Side-chain replacements in a minibinder against an OsmC family protein

The target is an OsmC family protein from Hyphomicrobiales.

Target sequence: MTFRIRKRPSGAVTTVGRRGAASTASATGAVLELSNAASTPGFNPVDLLYASLSACLALSTRIAASELGLFERFESVRVSVSGEKTASEFSRVETISVRLEIAGMLSDVEKADIAERAERICTVSNTLRESPRIDVA

Starting binder sequence: GLSKKEVLKIFEEMIEKEEDPDKKELFEDLKENVKEVKNKDDVKEIIEFIDKNAHKGVIALPELNQLVNVPESEIETIKKMLKELLN

Here is the predicted structure of the unmutated complex.
């Protein structure tokens, strides 16, 4: 047999009408309203890209600490993600900067080992590094 | 040793009593894997998953990017129960 853990439904659907904010629903039923205005707090589409990476790295850091036998000395991680768009007419995020700050009773070497493993575990980081195929119907 | 039917009944009891939804879901998945057991290699595969992903007081689920709190005593009880299927 193949050992299995229940899979989480994945996916997102965004709806926008002629007027008003866009609304995004996850496959598990959570809803998020988007905000694009510069003065309005909220998430815009690029913020969701950064949030996805920061969340995945943060959660992967806990897994990495556990796999390395360091979980008891791991206290927290703060992951900050930002990026810079190209100057060209085709807008894309060219550079993503990540700051990963691990707190705990850990040496600098142990923190570096945890961070390296977290990056290998993190699906979002791996996905961004290898440009997935995008098929539009 | 314990039979497959007896192991499944123990899992049902553990699941019924469990209040942590993440732990409950993990135990349900473990039970479903036991239902699929056809031979001793299948049992060993379940034990290997636990050995690889269990740490002090947690079981890691890397595909879900999740840690589930499971006391070490319960992890050892589950492994001992599964090993009874190898006899």
């Amino acid at each position: 047999m193949t050992f299995r853990i229940r899979k989480r439904p994945s996916g997102a659907v965004t709806t926008v009408g002629r007027r008003g904010a866009a609304s995004t629903a996850s496959a598990t039923g959570a809803v998020l309203e988007l905000s694009n205005a510069a003065s309005t707090p909220g998430f815009n589409p690029v913020d969701l890209l950064y949030a996805s990476l920061s969340a995945c790295l943060a959660l992967s850091t806990r897994i990495a600490a556990s796999e390395l036998g360091l979980f008891e000395r791991f206290e927290s991680v703060r992951v900050s993600v930002s990026g810079e768009k190209t100057a060209s007419e085709f807008s894309r995020v060219e550079t993503i900067s990540v700051r990963l700050e691990i707190a705990g009773m850990l040496s600098d070497v142990e923190k570096a080992d945890i961070a390296e493993r977290a990056e290998r575990i993190c699906t979002v980081s791996n996905t961004l590094r290898e440009s997935p195929r995008i098929d539009v119907a | 040793g314990l039979s497959k039917k007896e192991v499944l009944k123990i899992f049902e009891e553990m699941i019924e009593k469990e209040e942590d939804p993440d732990k409950k879901e993990l135990f349900e998945d473990l039970k479903e894997n036991v239902k699929e057991v056809k031979n001793k290699d299948d049992v060993k595969e379940i034990i290997e998953f636990i050995d690889k992903n269990a740490h002090k007081g947690v079981i890691a689920l890397p595909e879900l990017n999740q840690l589930v709190n499971v006391p070490e005593s319960e992890i050892e009880t589950i492994k001992k129960m599964l090993k009874e299927l190898l006899n």

All structures and binding outcomes here are computational predictions, and none has been measured.

Q: What does tryptophan in place of the binder's Phe49 do?

A: It is expected to hurt. Phe49, in the third helix, rests against the target's Phe3 and Ile5, and the variant has no reliable pose. The larger ring may be hard to accommodate in this particular parent.

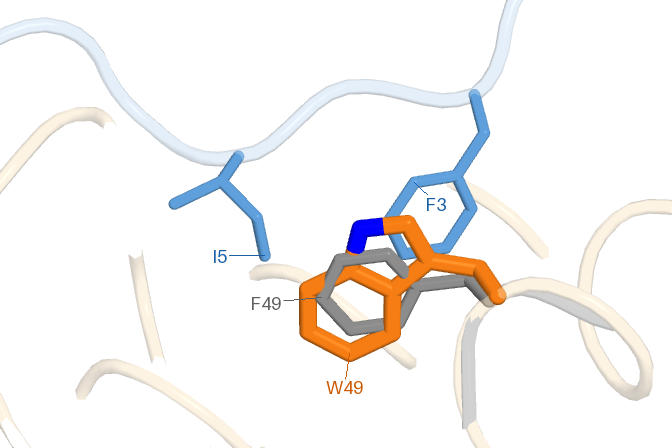
Tryptophan in place of Phe49, overlaid on the parent's pose near target Phe3 and Ile5, with the old side chain gray, the new one orange and target residues blue. These views use one predicted model apiece and draw its polar contacts as dashes; the description keeps to bonds found in a majority of the models.

Q: How does the binder fare with leucine in place of Glu25 and phenylalanine in place of Pro62?

A: It ranks lower than the parent. Glu25, in the second helix, forms a salt bridge with target Arg6 that leucine cannot make, while Pro62, in a loop, only grazes target Glu67. The variant cannot be placed with confidence, and either replacement could be responsible.

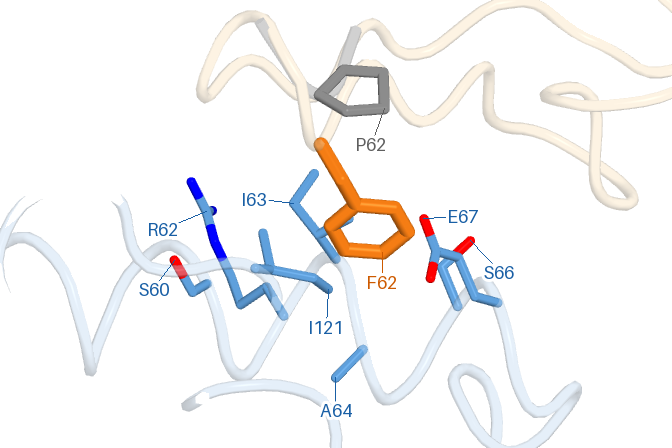
Phenylalanine in place of Pro62, overlaid on the parent's pose near target Ile63, Glu67 and Ile121.

Q: What about lysine in place of the binder's Asp29?

A: This is predicted to be deleterious. From the second helix, Asp29 touches target Ile5 and holds target Arg6 through both a salt bridge and a backbone hydrogen bond. Lysine puts a positive charge beside that arginine, which may explain why no dependable pose emerges.

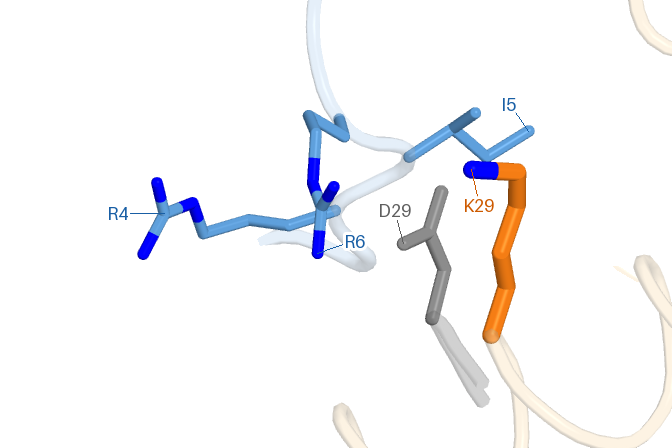
Lysine in place of Asp29, with target Arg4, Ile5 and Arg6.

Q: Suppose the binder has phenylalanine in place of Leu30 and threonine in place of Val58?

A: It is expected to be a stronger binder and becomes the parent. Phe30, in the second helix, lies against target Phe3 as leucine did, now pairing two aromatic rings. Thr58, in the first strand, keeps valine's contact with target Phe71 and adds a hydrogen bond to target Ser66.

Nearby, binder His55 gives up its hydrogen bonds to Ser66, and binder Glu28 loses its salt bridge with target Arg6. New packing forms on target Met1, Ile5 and Glu67. Neither replacement can be credited alone.

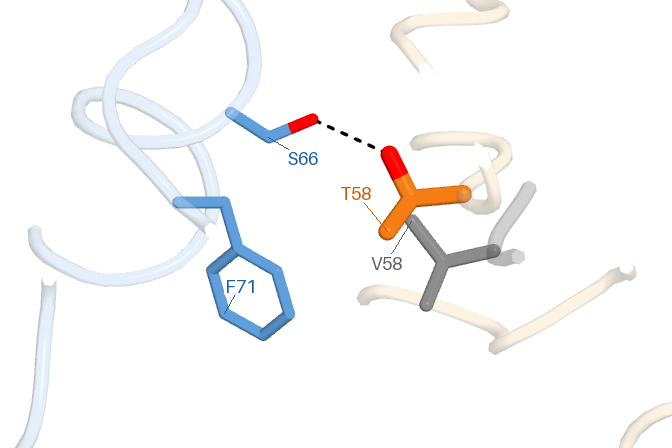
Threonine in place of Val58, with target Ser66 and Phe71.

Q: Does aspartate in place of the binder's Glu45 matter?

A: It is predicted to be neutral, so the parent stays. The shorter acid in the third helix still touches target Met1 and adds a hydrogen bond to its backbone, with no evident benefit.

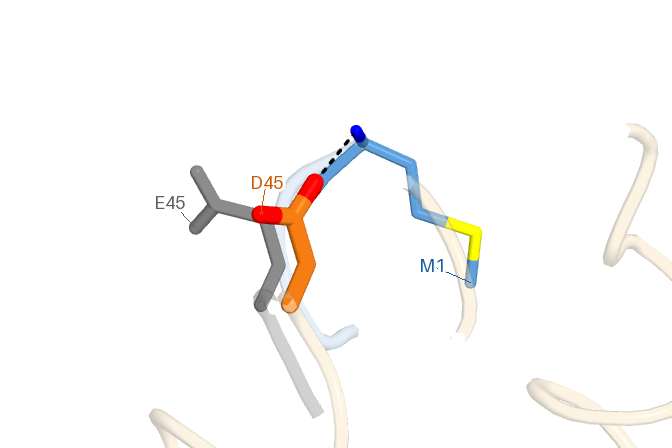
Aspartate in place of Glu45, with target Met1.

Q: And serine in place of the binder's Asp42?

A: The ranking is about the same. Asp42, in the third helix, leans on target Met1 and hydrogen-bonds to its backbone, whereas serine makes no lasting contact. That grip may be dispensable, or offset by binder Glu28 regaining its salt bridge with target Arg6.

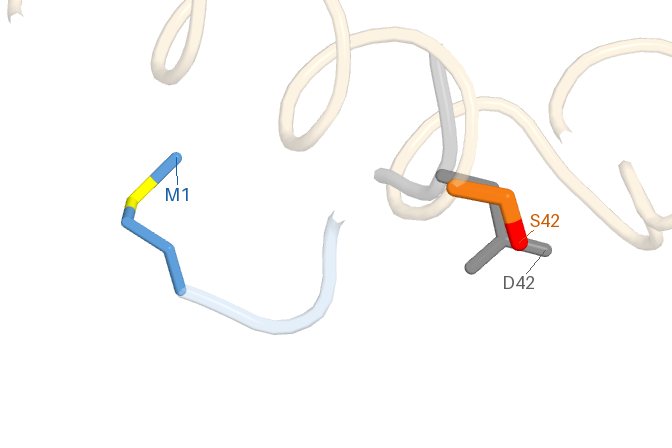
Serine in place of Asp42, with target Met1.

Q: What happens with alanine in place of the binder's Glu63?

A: It is expected to neither help nor hurt. Neither side chain at this loop position consistently reaches the target, so there is probably little to lose.

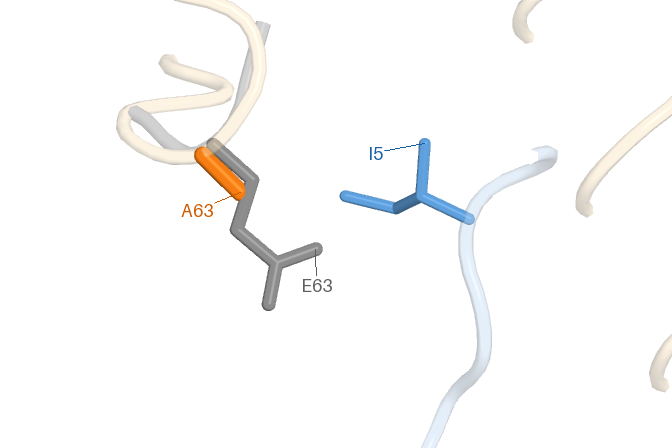
Alanine in place of Glu63, with target Ile5.

Q: How does glycine in place of the binder's Asn33 compare?

A: It ranks level with the parent. Asn33, in the second helix, sits against target Phe3 and hydrogen-bonds to the backbone of target Arg4, while glycine merely brushes Met1 and Phe3. Binder Glu45 gains a hydrogen bond to the Phe3 backbone, which may compensate, though a few other contacts lapse.

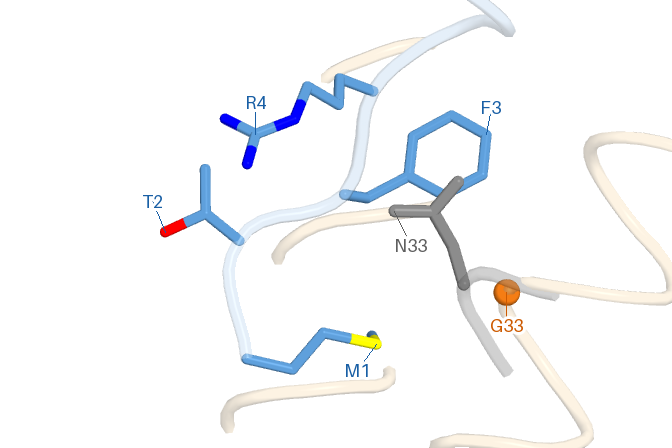
Glycine in place of Asn33, with target Met1, Thr2, Phe3 and Arg4.

Q: What follows from valine in place of Phe30 and isoleucine in place of Pro62 in the binder?

A: The pair is predicted to destabilize the complex. In the parent, Phe30 meets target Phe3 and Pro62 just skims target Ile63, but the variant's pose is uncertain. Valine may be too short to reach Phe3, or isoleucine may suit the loop poorly, and this step cannot separate the two.

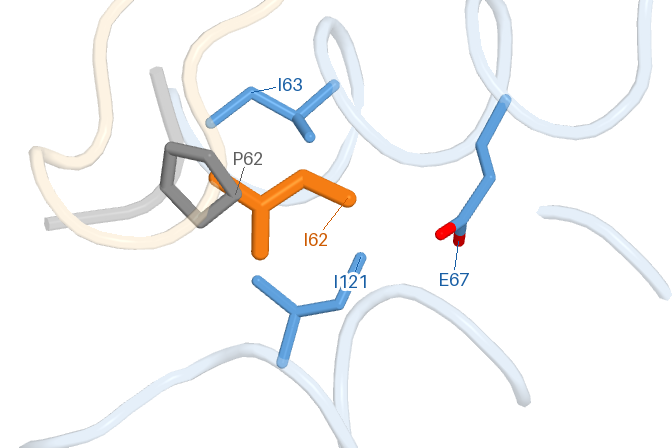
Isoleucine in place of Pro62, with target Ile63, Glu67 and Ile121.

Q: What is the effect of lysine in place of the binder's Ile46?

A: Predicted binding is essentially unchanged. This third-helix position trades hydrophobic contact with target Met1 and Phe3 for a hydrogen bond to the backbone of target Thr2. Binder Glu36 also gains a salt bridge with target Arg4, so gains and losses may cancel.

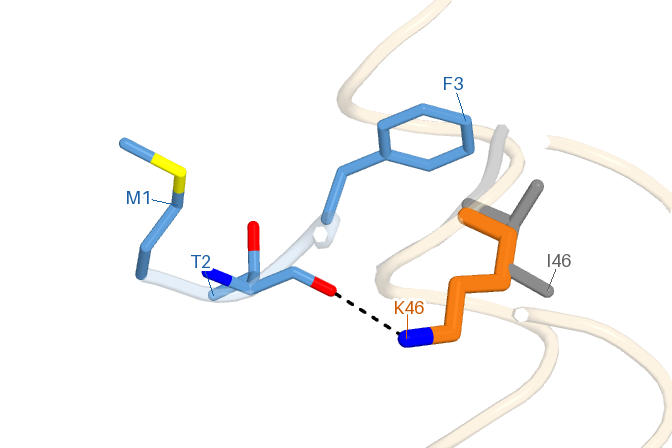
Lysine in place of Ile46, with target Met1, Thr2 and Phe3.

Q: What if the binder has lysine in place of Glu63?

A: This is predicted to be neutral. Like glutamate and alanine, lysine finds no steady partner on the target, suggesting that charge matters little here.

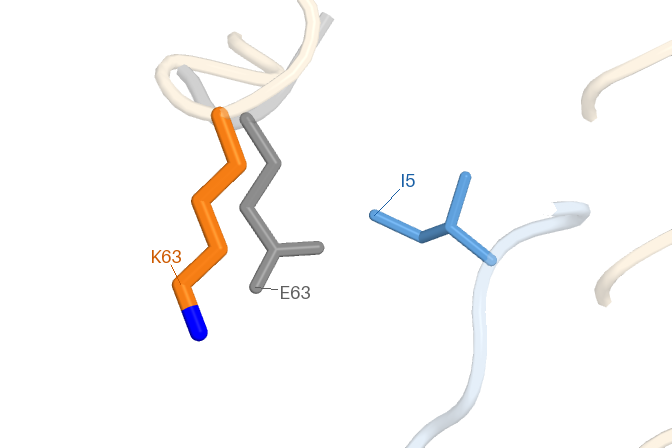
Lysine in place of Glu63, with target Ile5.

Q: How does the binder do with phenylalanine in place of Gln66, isoleucine in place of Leu67 and lysine in place of Asn69?

A: It is expected to be a much weaker binder. All three sit in the second strand, where Leu67 nestles among target Arg62, Ile63, Ser66 and Phe71, and the other two make only glancing contact. The variant has no trustworthy pose. The strand's fit may be disturbed, but no single replacement can be blamed.

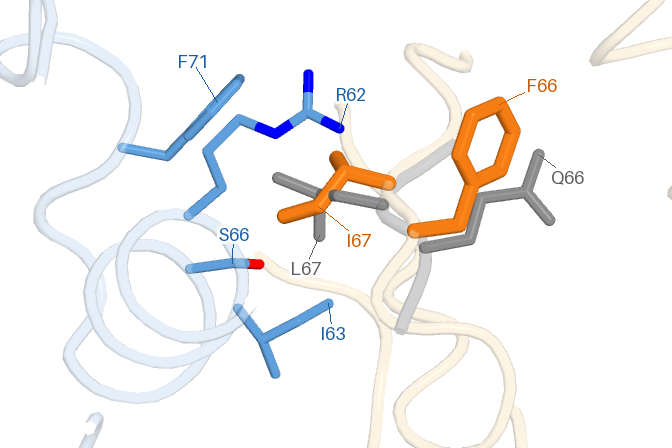
Phenylalanine in place of Gln66 and isoleucine in place of Leu67, with target Arg62, Ile63, Ser66 and Phe71.

Q: What does arginine in place of the binder's Pro62 do?

A: It is expected to help and is carried forward. Where proline hardly reached target Ile63, arginine forms a salt bridge with target Glu67 and lies against target Ile121. Binder Glu28 also recovers its salt bridge with target Arg6.

The new contacts apparently outweigh the like charge of nearby target Arg117. Phenylalanine and isoleucine could not pair with Glu67, although both were tried only alongside other replacements.

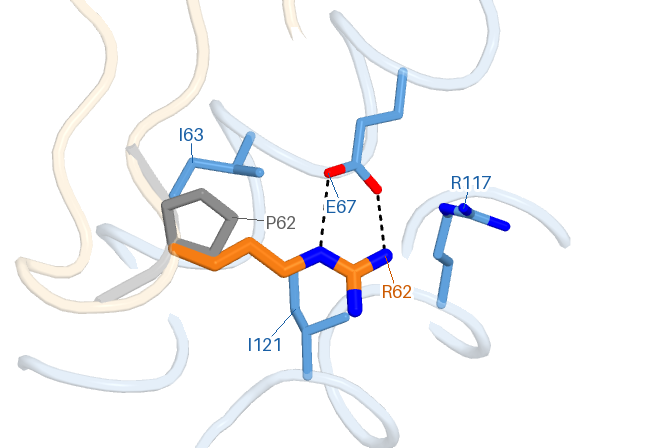
Arginine in place of Pro62, with target Ile63, Glu67, Arg117 and Ile121.

Q: And valine in place of the binder's Leu67?

A: It ranks higher and becomes the parent. Valine touches the same target residues as leucine: Arg62, Ile63, Ser66 and Phe71. Meanwhile, binder Glu25 loses its hold on target Arg6, and binder Asn65 its hydrogen bond to target Ser60. The contacts do not explain the gain, though a compact side chain that favors strands may fit more easily.

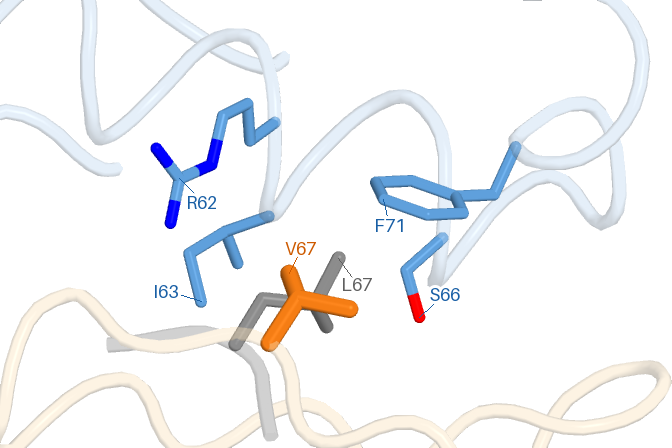
Valine in place of Leu67, with target Arg62, Ile63, Ser66 and Phe71.

Q: What comes of tryptophan in place of Phe49, leucine in place of Asn65 and arginine in place of Lys83 in the binder?

A: Together they are predicted to stabilize the complex, and all three are kept. Trp49 covers target Phe3 and Ile5 as phenylalanine did. Leu65, in the second strand, retains asparagine's contact with target Leu59, plausibly a better hydrophobic match. Position 83, in the fourth helix, has no steady target contact before or after.

Tryptophan alone was expected to hurt the starting binder, so here it may either suit its changed surroundings or be a cost that the other replacements outweigh.

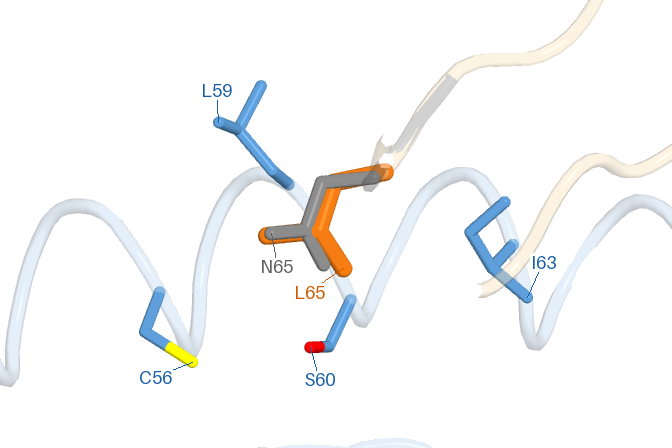
Leucine in place of Asn65, with target Cys56, Leu59, Ser60 and Ile63.

Q: How does histidine in place of the binder's Val67 fare?

A: It is predicted to be strongly deleterious, and valine stays. Histidine still touches target Arg62 and Phe71 and gains a hydrogen bond to Ser66, but loses contact with Ile63. Binder Leu61 also parts from target Ile5. A larger, polar ring seems a poor fit for this partly hydrophobic patch.

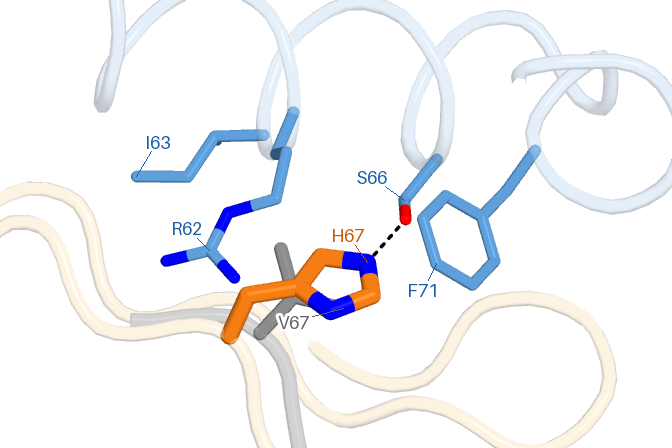
Histidine in place of Val67, with target Arg62, Ile63, Ser66 and Phe71.

Q: What about asparagine in place of the binder's Asp29?

A: It ranks about even with the parent, which is retained. Asparagine keeps the contact with target Ile5 and the hydrogen bond to the Arg6 backbone, but the salt bridges to Arg6 from this position and from binder Glu28 disappear. Taken with the lysine result, this suggests that a negative charge is optional here and a positive one unwelcome.

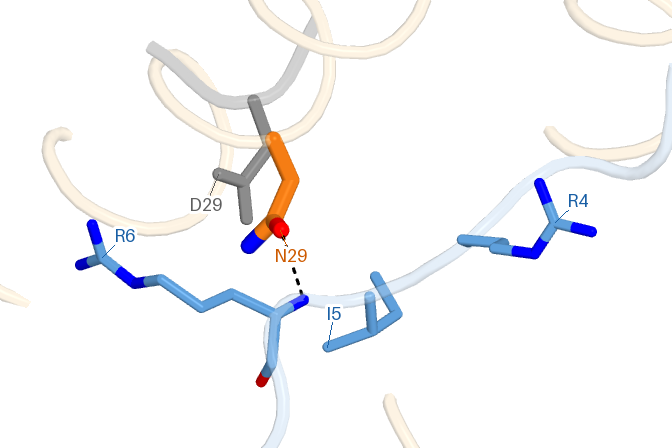
Asparagine in place of Asp29, with target Arg4, Ile5 and Arg6.

Q: Which design ranks highest overall?

A: The binder carrying Phe30, Trp49, Thr58, Arg62, Leu65, Val67 and Arg83. It ranks far above the starting design, and its interface is predicted with confidence.

Final binder sequence: GLSKKEVLKIFEEMIEKEEDPDKKELFEDFKENVKEVKNKDDVKEIIEWIDKNAHKGTIALRELLQVVNVPESEIETIKKMLRELLN

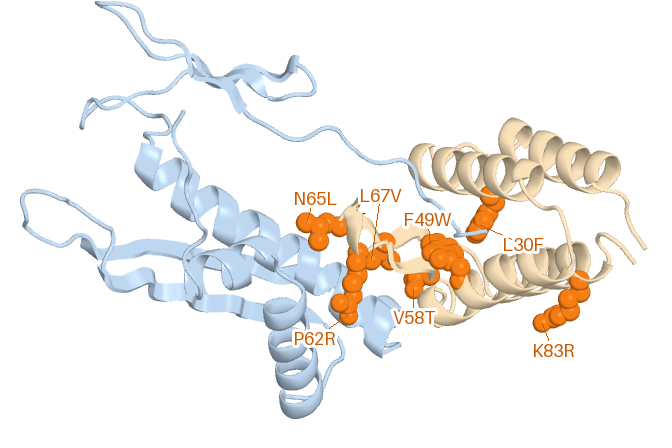
The whole final complex, with the target pale blue, the binder pale orange and side chains that differ from the start as orange spheres.

Q: What does this target want from a binder?

A: The predictions favor a grip on two regions. Along the target's N-terminal stretch, aromatic side chains at binder positions 30 and 49 cover Phe3, with position 49 and binder Leu61 and Leu64 meeting Ile5. Aspartate or asparagine at binder position 29 holds the backbone of target Arg6.

On the target's helical surface, the clearest predicted gains come from arginine at binder position 62, paired with target Glu67, and a small hydrophobic valine at binder position 67, against target Ile63 and Phe71. Binder Thr58, hydrogen-bonded to target Ser66, and Leu65, against target Leu59, also belong to favored designs, though neither was tried alone.

Binder positions 33, 42, 45, 46 and 63 tolerate the single replacements tried. The predictions argue against lysine at 29, histidine at 67 and the combined changes tried at 66, 67 and 69, and they urge caution with bulky hydrophobic residues at 62.